# Mutating a minibinder against HslV

The target was the ATP-dependent protease subunit HslV from Cytophagales.

Target sequence: MEKIHATTVLGVLHNGTVALGADGQATMGNTVAKSNVKKIRTLQGGKILVGFAGSTADAFTLLDRFEEKLNGYGGNMKRAAIELAKDWRTDRYLRKLEAMMITANKDEILVISGTGDVLEPENGIASIGSGGNFALSAAQALKKHATHLSAEEMVREGLTIAADLCIYTNHNLVIEKVVQ

Starting binder: MTVRIFLTDLDLSEERVAEAARGFGLPPGVEIRVRPPREDPDDDTYDEDDFVPFNAPPEGGRLVARRQ

The two are predicted to dock like this:
């Protein structure tokens, strides 16, 4: 059975800057349930950004657990992500949750999935959600051919293109920059 | 495009890596490199040689899909 789903998040690391953005749409099946969902959380005073897609209720649980891991590991994002992924795969309650998360700091972007693994893109681009592949493709072309753009500009353009193409992605964007 | 996946169990089978790749929604043609968990969970050292290529066809053959 399907619940309310958050749909599109894009993160870009480019030329020493990092941005994470998302659209505002949440859907229930093929119906727009909300147009202004906040899918990005700032943690550690803005040094770490987290975005989510999938079941919104499940995402709040995972965000809370991720923040606990961050606090327990001194703000070490990669360690917190790996430890959350371990819990996600092995915990009888968490492994039922349907969400994906992107987390980013000044050095890297990571994706955490419900299979309990952590993905690190080599090219500094990560996306999740129904419009994710549209956003990813646009950002890849921008990193290749429009290297003068900032990470935020690439995220904004990538999400705009995803919103033009994906019926589950709207143009009500929120974009945050990682605080250096 | 290449991605690195940190697996959270010791199973490096084709099925386990495929499960992870589906979970991330990876598009076709993405080259995947995987690393199993470290014995010491506090070991956060990074070594590219710890990552095993997967789903990338080697020239002239199959990579890990060979039955042996």
């Amino acid at each position: 059975m399907e619940k309310i789903h958050a749909t599109t998040v894009l993160g870009v690391l480019h030329n020493g800057t990092v941005a994470l953005g998302a659209d505002g749409q949440a859907t229930m099946g093929n119906t727009v349930a909300k147009s202004n969902v906040k899918k990005i959380r700032t943690l550690q005073g803005g040094k770490i950004l987290v975005g989510f897609a999938g079941s919104t209720a499940d995402a709040f649980t995972l965000l809370d657990r991720f923040e606990e891991k961050l606090n327990g590991y001194g703000g070490n994002m990669k360690r917190a992500a790996i430890e959350l992924a371990k819990d996600w795969r092995t915990d009888r309650y968490l492994r039922k949750l349907e969400a994906m998360m992107i987390t980013a700091n000044k050095d890297e972007i990571l994706v955490i999935s419900g299979t309990g693994d952590v993905l690190e893109p080599e090219n500094g681009i990560a996306s999740i959600g129904s419009g994710g592949n549209f956003a990813l493709s646009a950002a890849q072309a921008l990193k290749k051919h429009a290297t003068h753009l900032s990470a935020e500009e690439m995220v904004r353009e990538g999400l705009t293109i995803a919103a033009d193409l994906c019926i589950y992605t709207n143009h009500n964007l929120v974009i945050e920059k990682v605080v250096q | 495009m290449t991605v690195r996946i940190f697996l959270t169990d010791l199973d490096l089978s084709e099925e386990r890596v495929a499960e992870a790749a589906r979970g991330f929604g990876l598009p076709p043609g993405v080259e995947i490199r995987v690393r199993p968990p470290r014995e010491d969970p506090d070991d956060d050292t990074y070594d590219e040689d710890d990552f095993v290529p997967f789903n990338a066809p080697p020239e002239g053959g199959r990579l890990v899909a060979r039955r042996q």

All structures and binding outcomes here came from computational prediction, not measurement.

## A20S and V30T

Binder Ala20, in the first helix, rested against target Asp117, while Val30 had no lasting target contact. For this variant, predicted affinity stayed about level with the incumbent, the best design so far. Ser20 donated a hydrogen bond to Asp117, perhaps only replacing one from water, and Thr30 stayed off the interface. Neither mutation was kept.

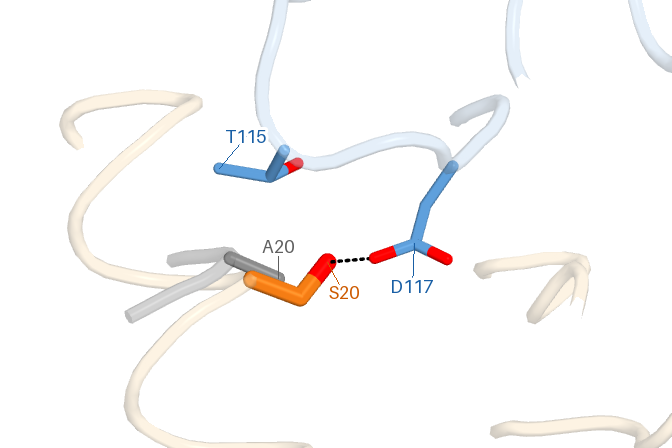
A20S near target Thr115 and Asp117, with the old side chain gray, the new one orange and target residues blue. Throughout, dashed lines are the polar contacts of just the one model drawn; the text counts only contacts that most of the models share.

## F6H and L26F

Binder Phe6, in the first strand, lay against target Lys78, Ile82 and Val118, and loop residue Leu26 touched target Leu119. Per the model, the pair probably lowered affinity sharply. No reliable pose emerged, so I can only guess that histidine was too polar or phenylalanine too bulky.

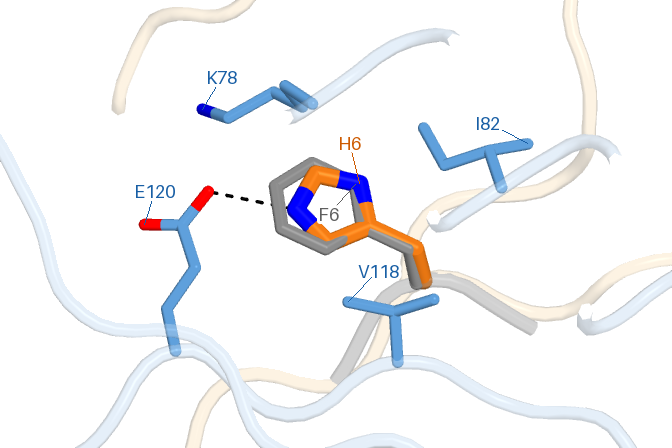
F6H with target Lys78, Ile82, Val118 and Glu120.

## L10P, A20S and P58V

Of these binder residues, only Ala20 contacted the target, at Asp117. Once the mutations were introduced, the design became a much tighter predicted binder and the new incumbent.

Ser20 again hydrogen-bonded to Asp117, and binder Leu7 now touched it too, while Pro10 and Val58 made no lasting contact. A20S had brought no gain alongside V30T, so the others may have helped by shaping the binder, but none was isolated.

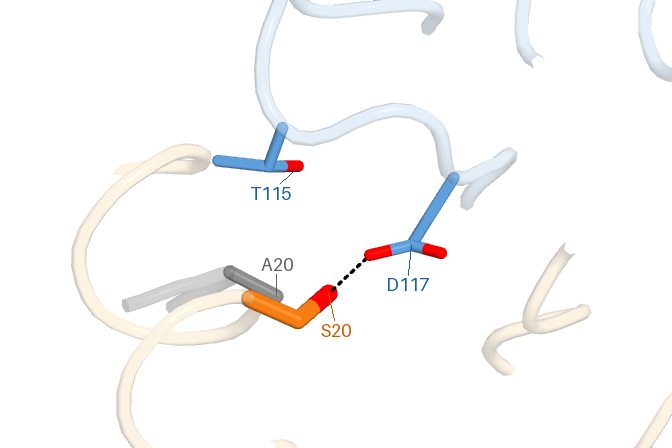
A20S with target Thr115 and Asp117.

## I5Y and F24Y

Binder Ile5 touched target Asp117 and Leu119, and helix residue Phe24 covered target Val111 to Ser113 and Asp117 to Leu119. Predicted affinity fell steeply, and the model found no convincing complex. A larger residue at 5 or a buried hydroxyl at 24 could each have disrupted a close fit.

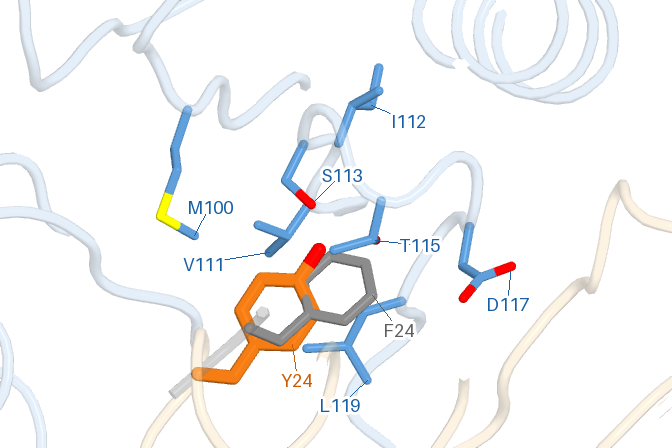
F24Y among target Met100, Val111, Ser113, Asp117 and Leu119.

## R4I, I5D and G23A

Binder Arg4 paired its backbone with target Glu120 and formed a salt bridge with Glu122. Ile5 touched target Asp117 and Leu119, and Gly23 grazed target Met100, Ser113 and Thr115. Per the model, this variant probably lost much of its affinity.

The strand appeared to slip: Ile4 now met Asp117, Asp5 paired with target Val118, and binder Thr2 and Val3 lost their contacts. Ala23 still only grazed the surface. Removing a positive charge and placing a negative one near Glu120 likely suited this acidic edge poorly.

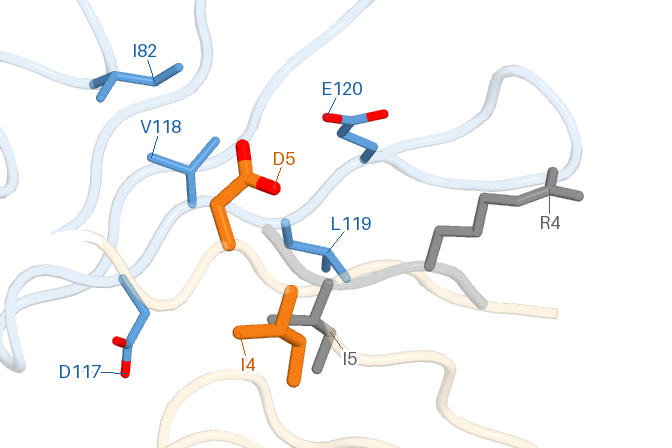
R4I and I5D, with the old binder laid onto the new pose, near target Asp117, Val118, Leu119 and Glu120.

## E19R and L26Q

Binder Glu19 formed a salt bridge with target Arg89, and Leu26 leaned on target Leu119. With these mutations, the design became a far weaker predicted binder. Arg19 found no stable partner, plausibly repelled by Arg89, which instead engaged binder Thr8. Gln26 still reached Leu119, but an amide is probably a poor match for leucine.

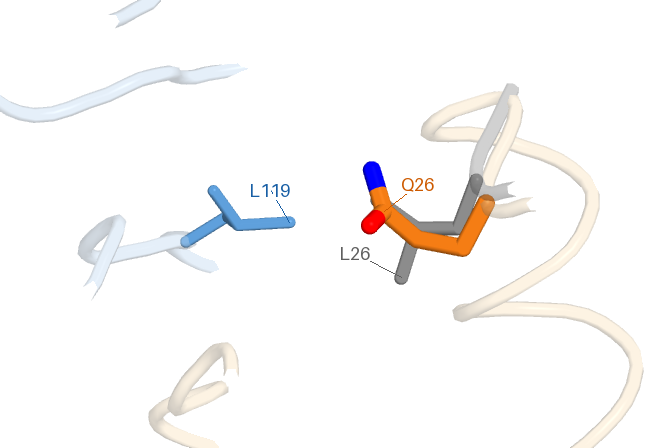
L26Q beside target Leu119.

## I5L, D9E and L26I

Binder Ile5 and Leu26 both touched target Leu119, Ile5 also met target Asp117, and loop residue Asp9 paired with target Arg89. Predicted affinity dropped far below the incumbent's.

Leu5 kept only Leu119, which Ile26 also still touched. Glu9 held Arg89, but binder Glu19 lost its bridge there. The swaps were conservative, so shape may have mattered, including isoleucine's strand-favoring β-branch at 5.

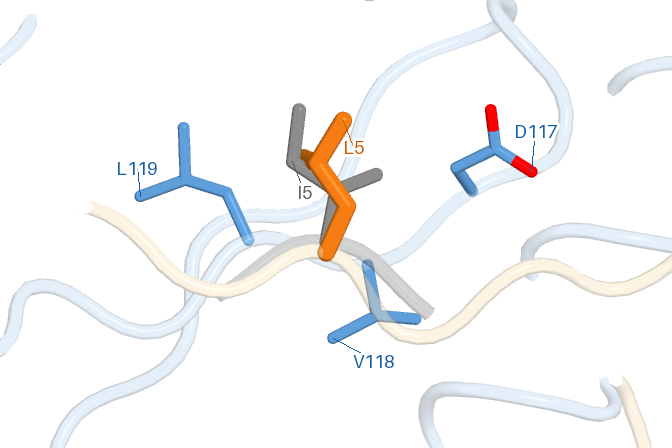
I5L with target Asp117, Val118 and Leu119.

## F6P, L7W and D44N

Binder Phe6 touched target Lys78 and paired its backbone with Val118, Leu7 met target Asp117, and Asp44 had no regular partner. The model suggested a large loss of affinity and gave no dependable pose. Proline lacks the backbone NH used in strand pairing, making it the obvious suspect, though tryptophan's bulk could also have hurt.

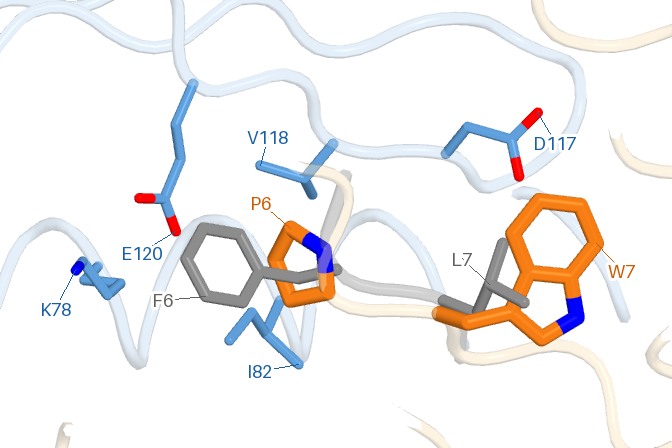
F6P and L7W near target Lys78, Ile82, Asp117 and Val118.

## F6L, L7N and D9E

Binder Phe6 sat against target Lys78 and Val118, Leu7 against Asp117, and Asp9 bridged to Arg89. Once mutated, the design was expected to bind much more weakly.

Leu6 kept the same partners and Asn7 added a hydrogen bond to the backbone of target Gly116, but Glu9 lost Arg89. That lost bridge or the smaller side chain at 6 may have outweighed the new bond.

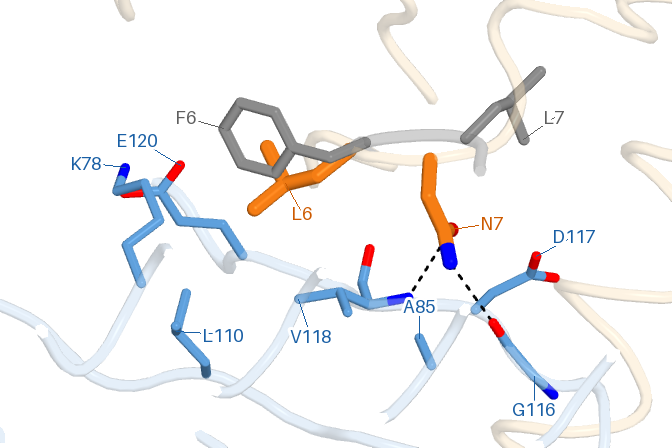
F6L and L7N with target Lys78, Gly116, Asp117 and Val118.

## V30T and P57E

Binder Val30 and Pro57, in the second and third strands, had no lasting target contacts. For this variant, predicted affinity rose, and it became the incumbent.

Neither new residue joined the interface. However, binder Thr8 traded a backbone hydrogen bond with target Asp117 for one with Gly116, and Phe24 reached target Met100. Removing a strand proline may have settled the fold, but the effect looked indirect and neither mutation was tested alone.

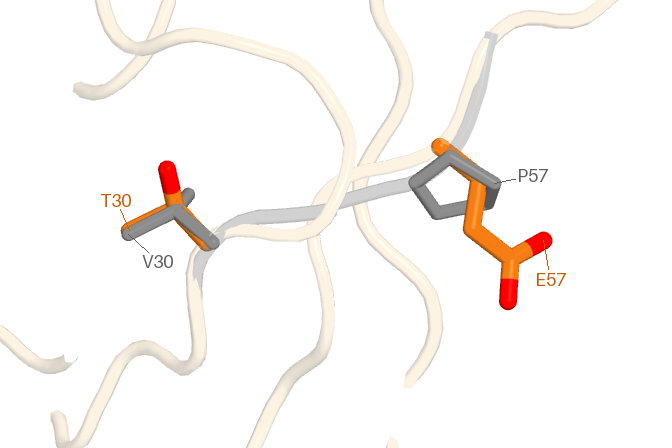
V30T and P57E, with no target residue close enough to draw.

## F6M, D9Y and R16N

Binder Phe6 contacted target Lys78 and Val118, and Asp9 paired with Arg89. Helix residue Arg16 bridged to target Asp117 and hydrogen-bonded to the Thr115 backbone. Per the model, affinity probably fell a long way.

Met6 retained its partners, and Tyr9 lay against Arg89 while bonding to Asp117. Asn16 lost contact, and Glu19's bridge also disappeared. Dismantling this charge network was a likely cost.

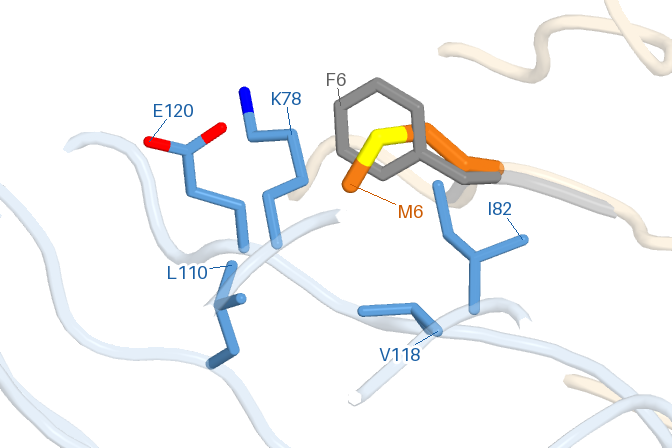
F6M with target Lys78, Ile82, Val118 and Glu120.

## F6Q and R33N

Binder Phe6 lay on target Lys78 and Val118, while Arg33 only brushed target Glu122. The pair made the design a weaker predicted binder. Asn33 remained peripheral, and Gln6 kept the backbone pairing but shifted its side chain to target Ile82, suggesting that the ring's fit was missed.

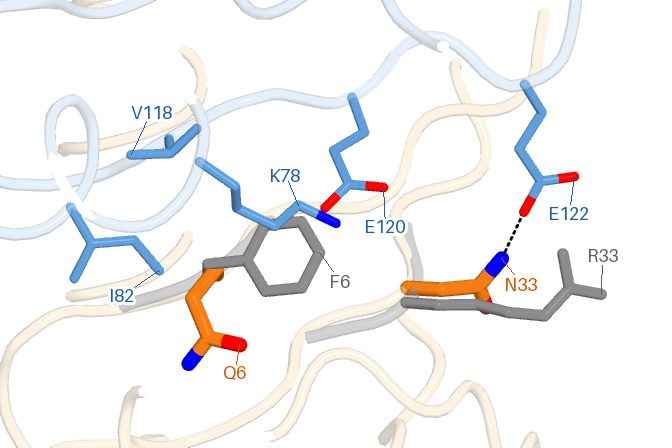
F6Q and R33N with target Lys78, Ile82, Val118 and Glu122.

## F6Q and L26E

Here the same change at binder Phe6 came with one at Leu26, the neighbor of target Leu119. Predicted affinity fell heavily. Gln6 behaved as before and Glu26 still touched Leu119, but binder Thr2 and Arg4 lost bonds to target Glu122 and Glu120, respectively. The deeper drop than with R33N hinted that a carboxylate beside Leu119 was costly.

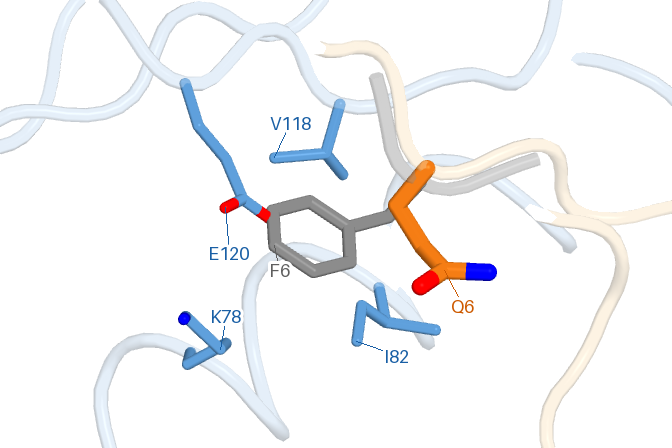
F6Q near target Lys78, Ile82, Val118 and Glu120.

## T8S and E19Y

Binder Thr8 nestled against target Ala85, Lys86 and Gly116, and Glu19 bridged to target Arg89. Per the model, these mutations probably left affinity about unchanged, and they were not kept.

Ser8 gave up Ala85 and Lys86 but still hydrogen-bonded to Gly116, and Tyr19 settled against target Thr115. Glu19's bridge therefore looked dispensable, or at least replaceable.

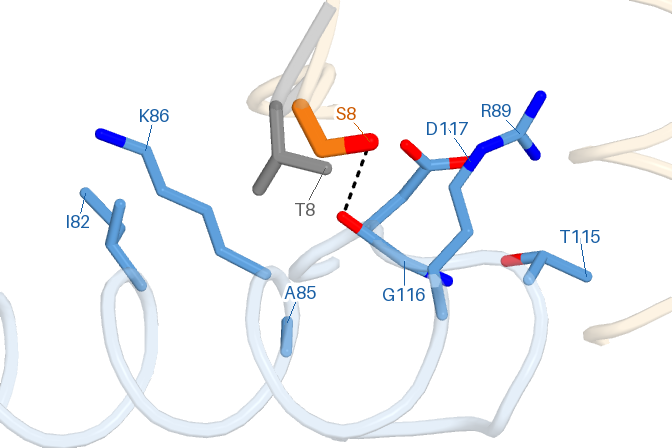
T8S with target Ala85, Lys86, Gly116 and Asp117.

## R4T and F6I

Binder Arg4 now bridged to both target Glu120 and Glu122, and Phe6 touched Lys78 and Val118. With both replaced, the design became a weaker predicted binder.

Backbone pairing survived, but Thr4 could form no salt bridges, and Ile6 left Lys78 for target Ile82 and Glu120. Strand-friendly residues apparently could not make up for the charge and the ring.

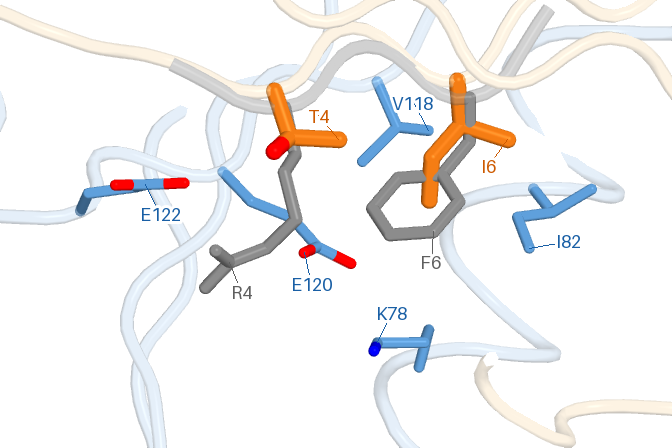
F6I and R4T with target Lys78, Ile82, Val118, Glu120 and Glu122.

## R4Q and F24L

Binder Arg4 engaged target Glu120 and Glu122, while Phe24 spanned the patch formed by target Met100, Val111 to Ser113 and Asp117 to Leu119. Predicted affinity fell markedly. Gln4 offered Glu120 only neutral hydrogen bonding, and Leu24 reached only Leu119. Leucine was probably too small for the patch, though the lost charge may have contributed.

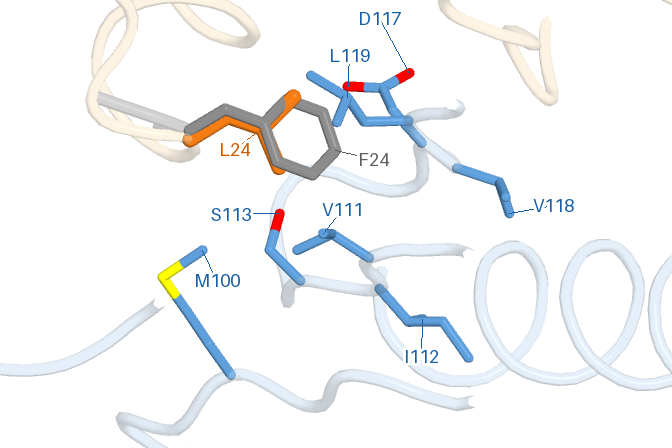
F24L with target Met100, Val111, Ser113 and Leu119.

## I5V and E19P

Binder Ile5 touched target Asp117 and Leu119, and Glu19 paired with Arg89. The model indicated that affinity probably declined. Val5 kept both contacts, Pro19 only skimmed target Thr115, and binder Arg16 lost its bond to that residue. Since tyrosine had been tolerated at 19, helix distortion by proline seemed likelier than the missing bridge, though valine's smaller size could also have counted.

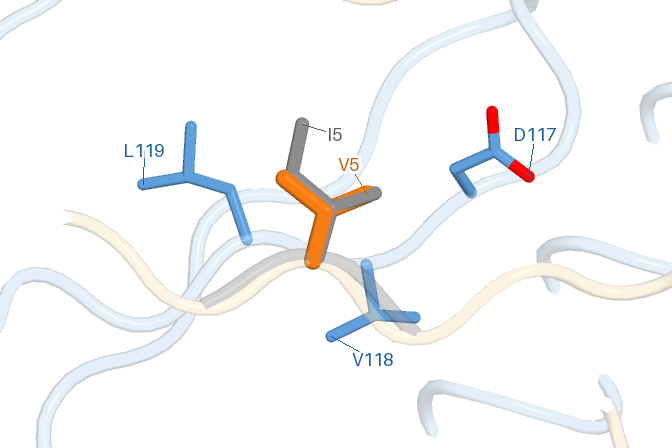
I5V with target Asp117, Val118 and Leu119.

## T2Y and R16D

Binder Thr2 paired its backbone with target Glu122, and Arg16 held target Asp117 and Thr115. Once these mutations were introduced, the design became a much weaker predicted binder. Tyr2 preserved the pairing, whereas Asp16 lost contact and Glu19's bridge broke. Putting an acid near Asp117 was the more plausible cause.

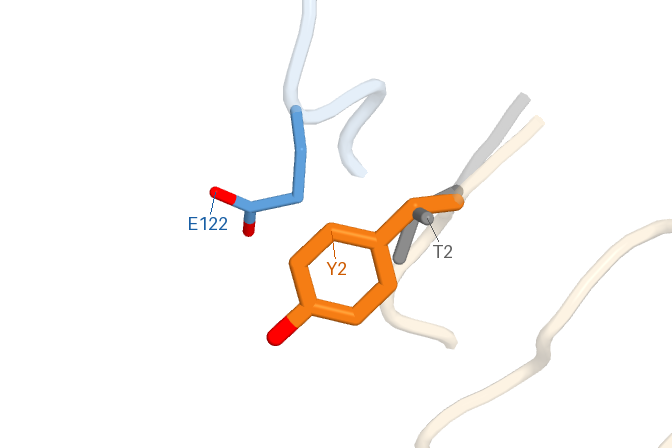
T2Y beside target Glu122.

## The final design and what HslV wants

The best design carried L10P, A20S, V30T, P57E and P58V. It was predicted to bind far better than the start, with a confidently modelled interface.

Final binder: MTVRIFLTDPDLSEERVAESARGFGLPPGTEIRVRPPREDPDDDTYDEDDFVPFNAEVEGGRLVARRQ

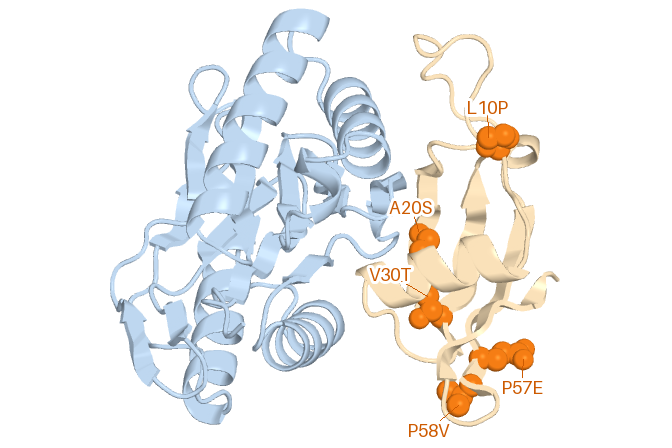
The final complex, with the target pale blue, the binder pale orange and side chains that differ from the start as orange spheres.

The predictions favored a binder strand paired through positions 2, 4 and 6 with target Glu122, Glu120 and Val118. They favored phenylalanine at 6 against target Lys78 and Val118, phenylalanine at 24 over the Met100 and Val111 patch, and Ile5 and Leu26 around target Leu119.

Among polar contacts, they favored binder Arg4 for target Glu120 and Glu122, Arg16 and perhaps Ser20 for Asp117, Asp9 for Arg89, and a small hydroxyl residue at 8 for Gly116. Position 19 was more forgiving.

Because mutations came in groups, these preferences remain inferences. The predictions argued against proline in the pairing strand or contacting helix, acids at 5, 16 or 26, and even conservative swaps at the hydrophobic anchors. Both gains left those anchors intact and involved mutations away from the interface.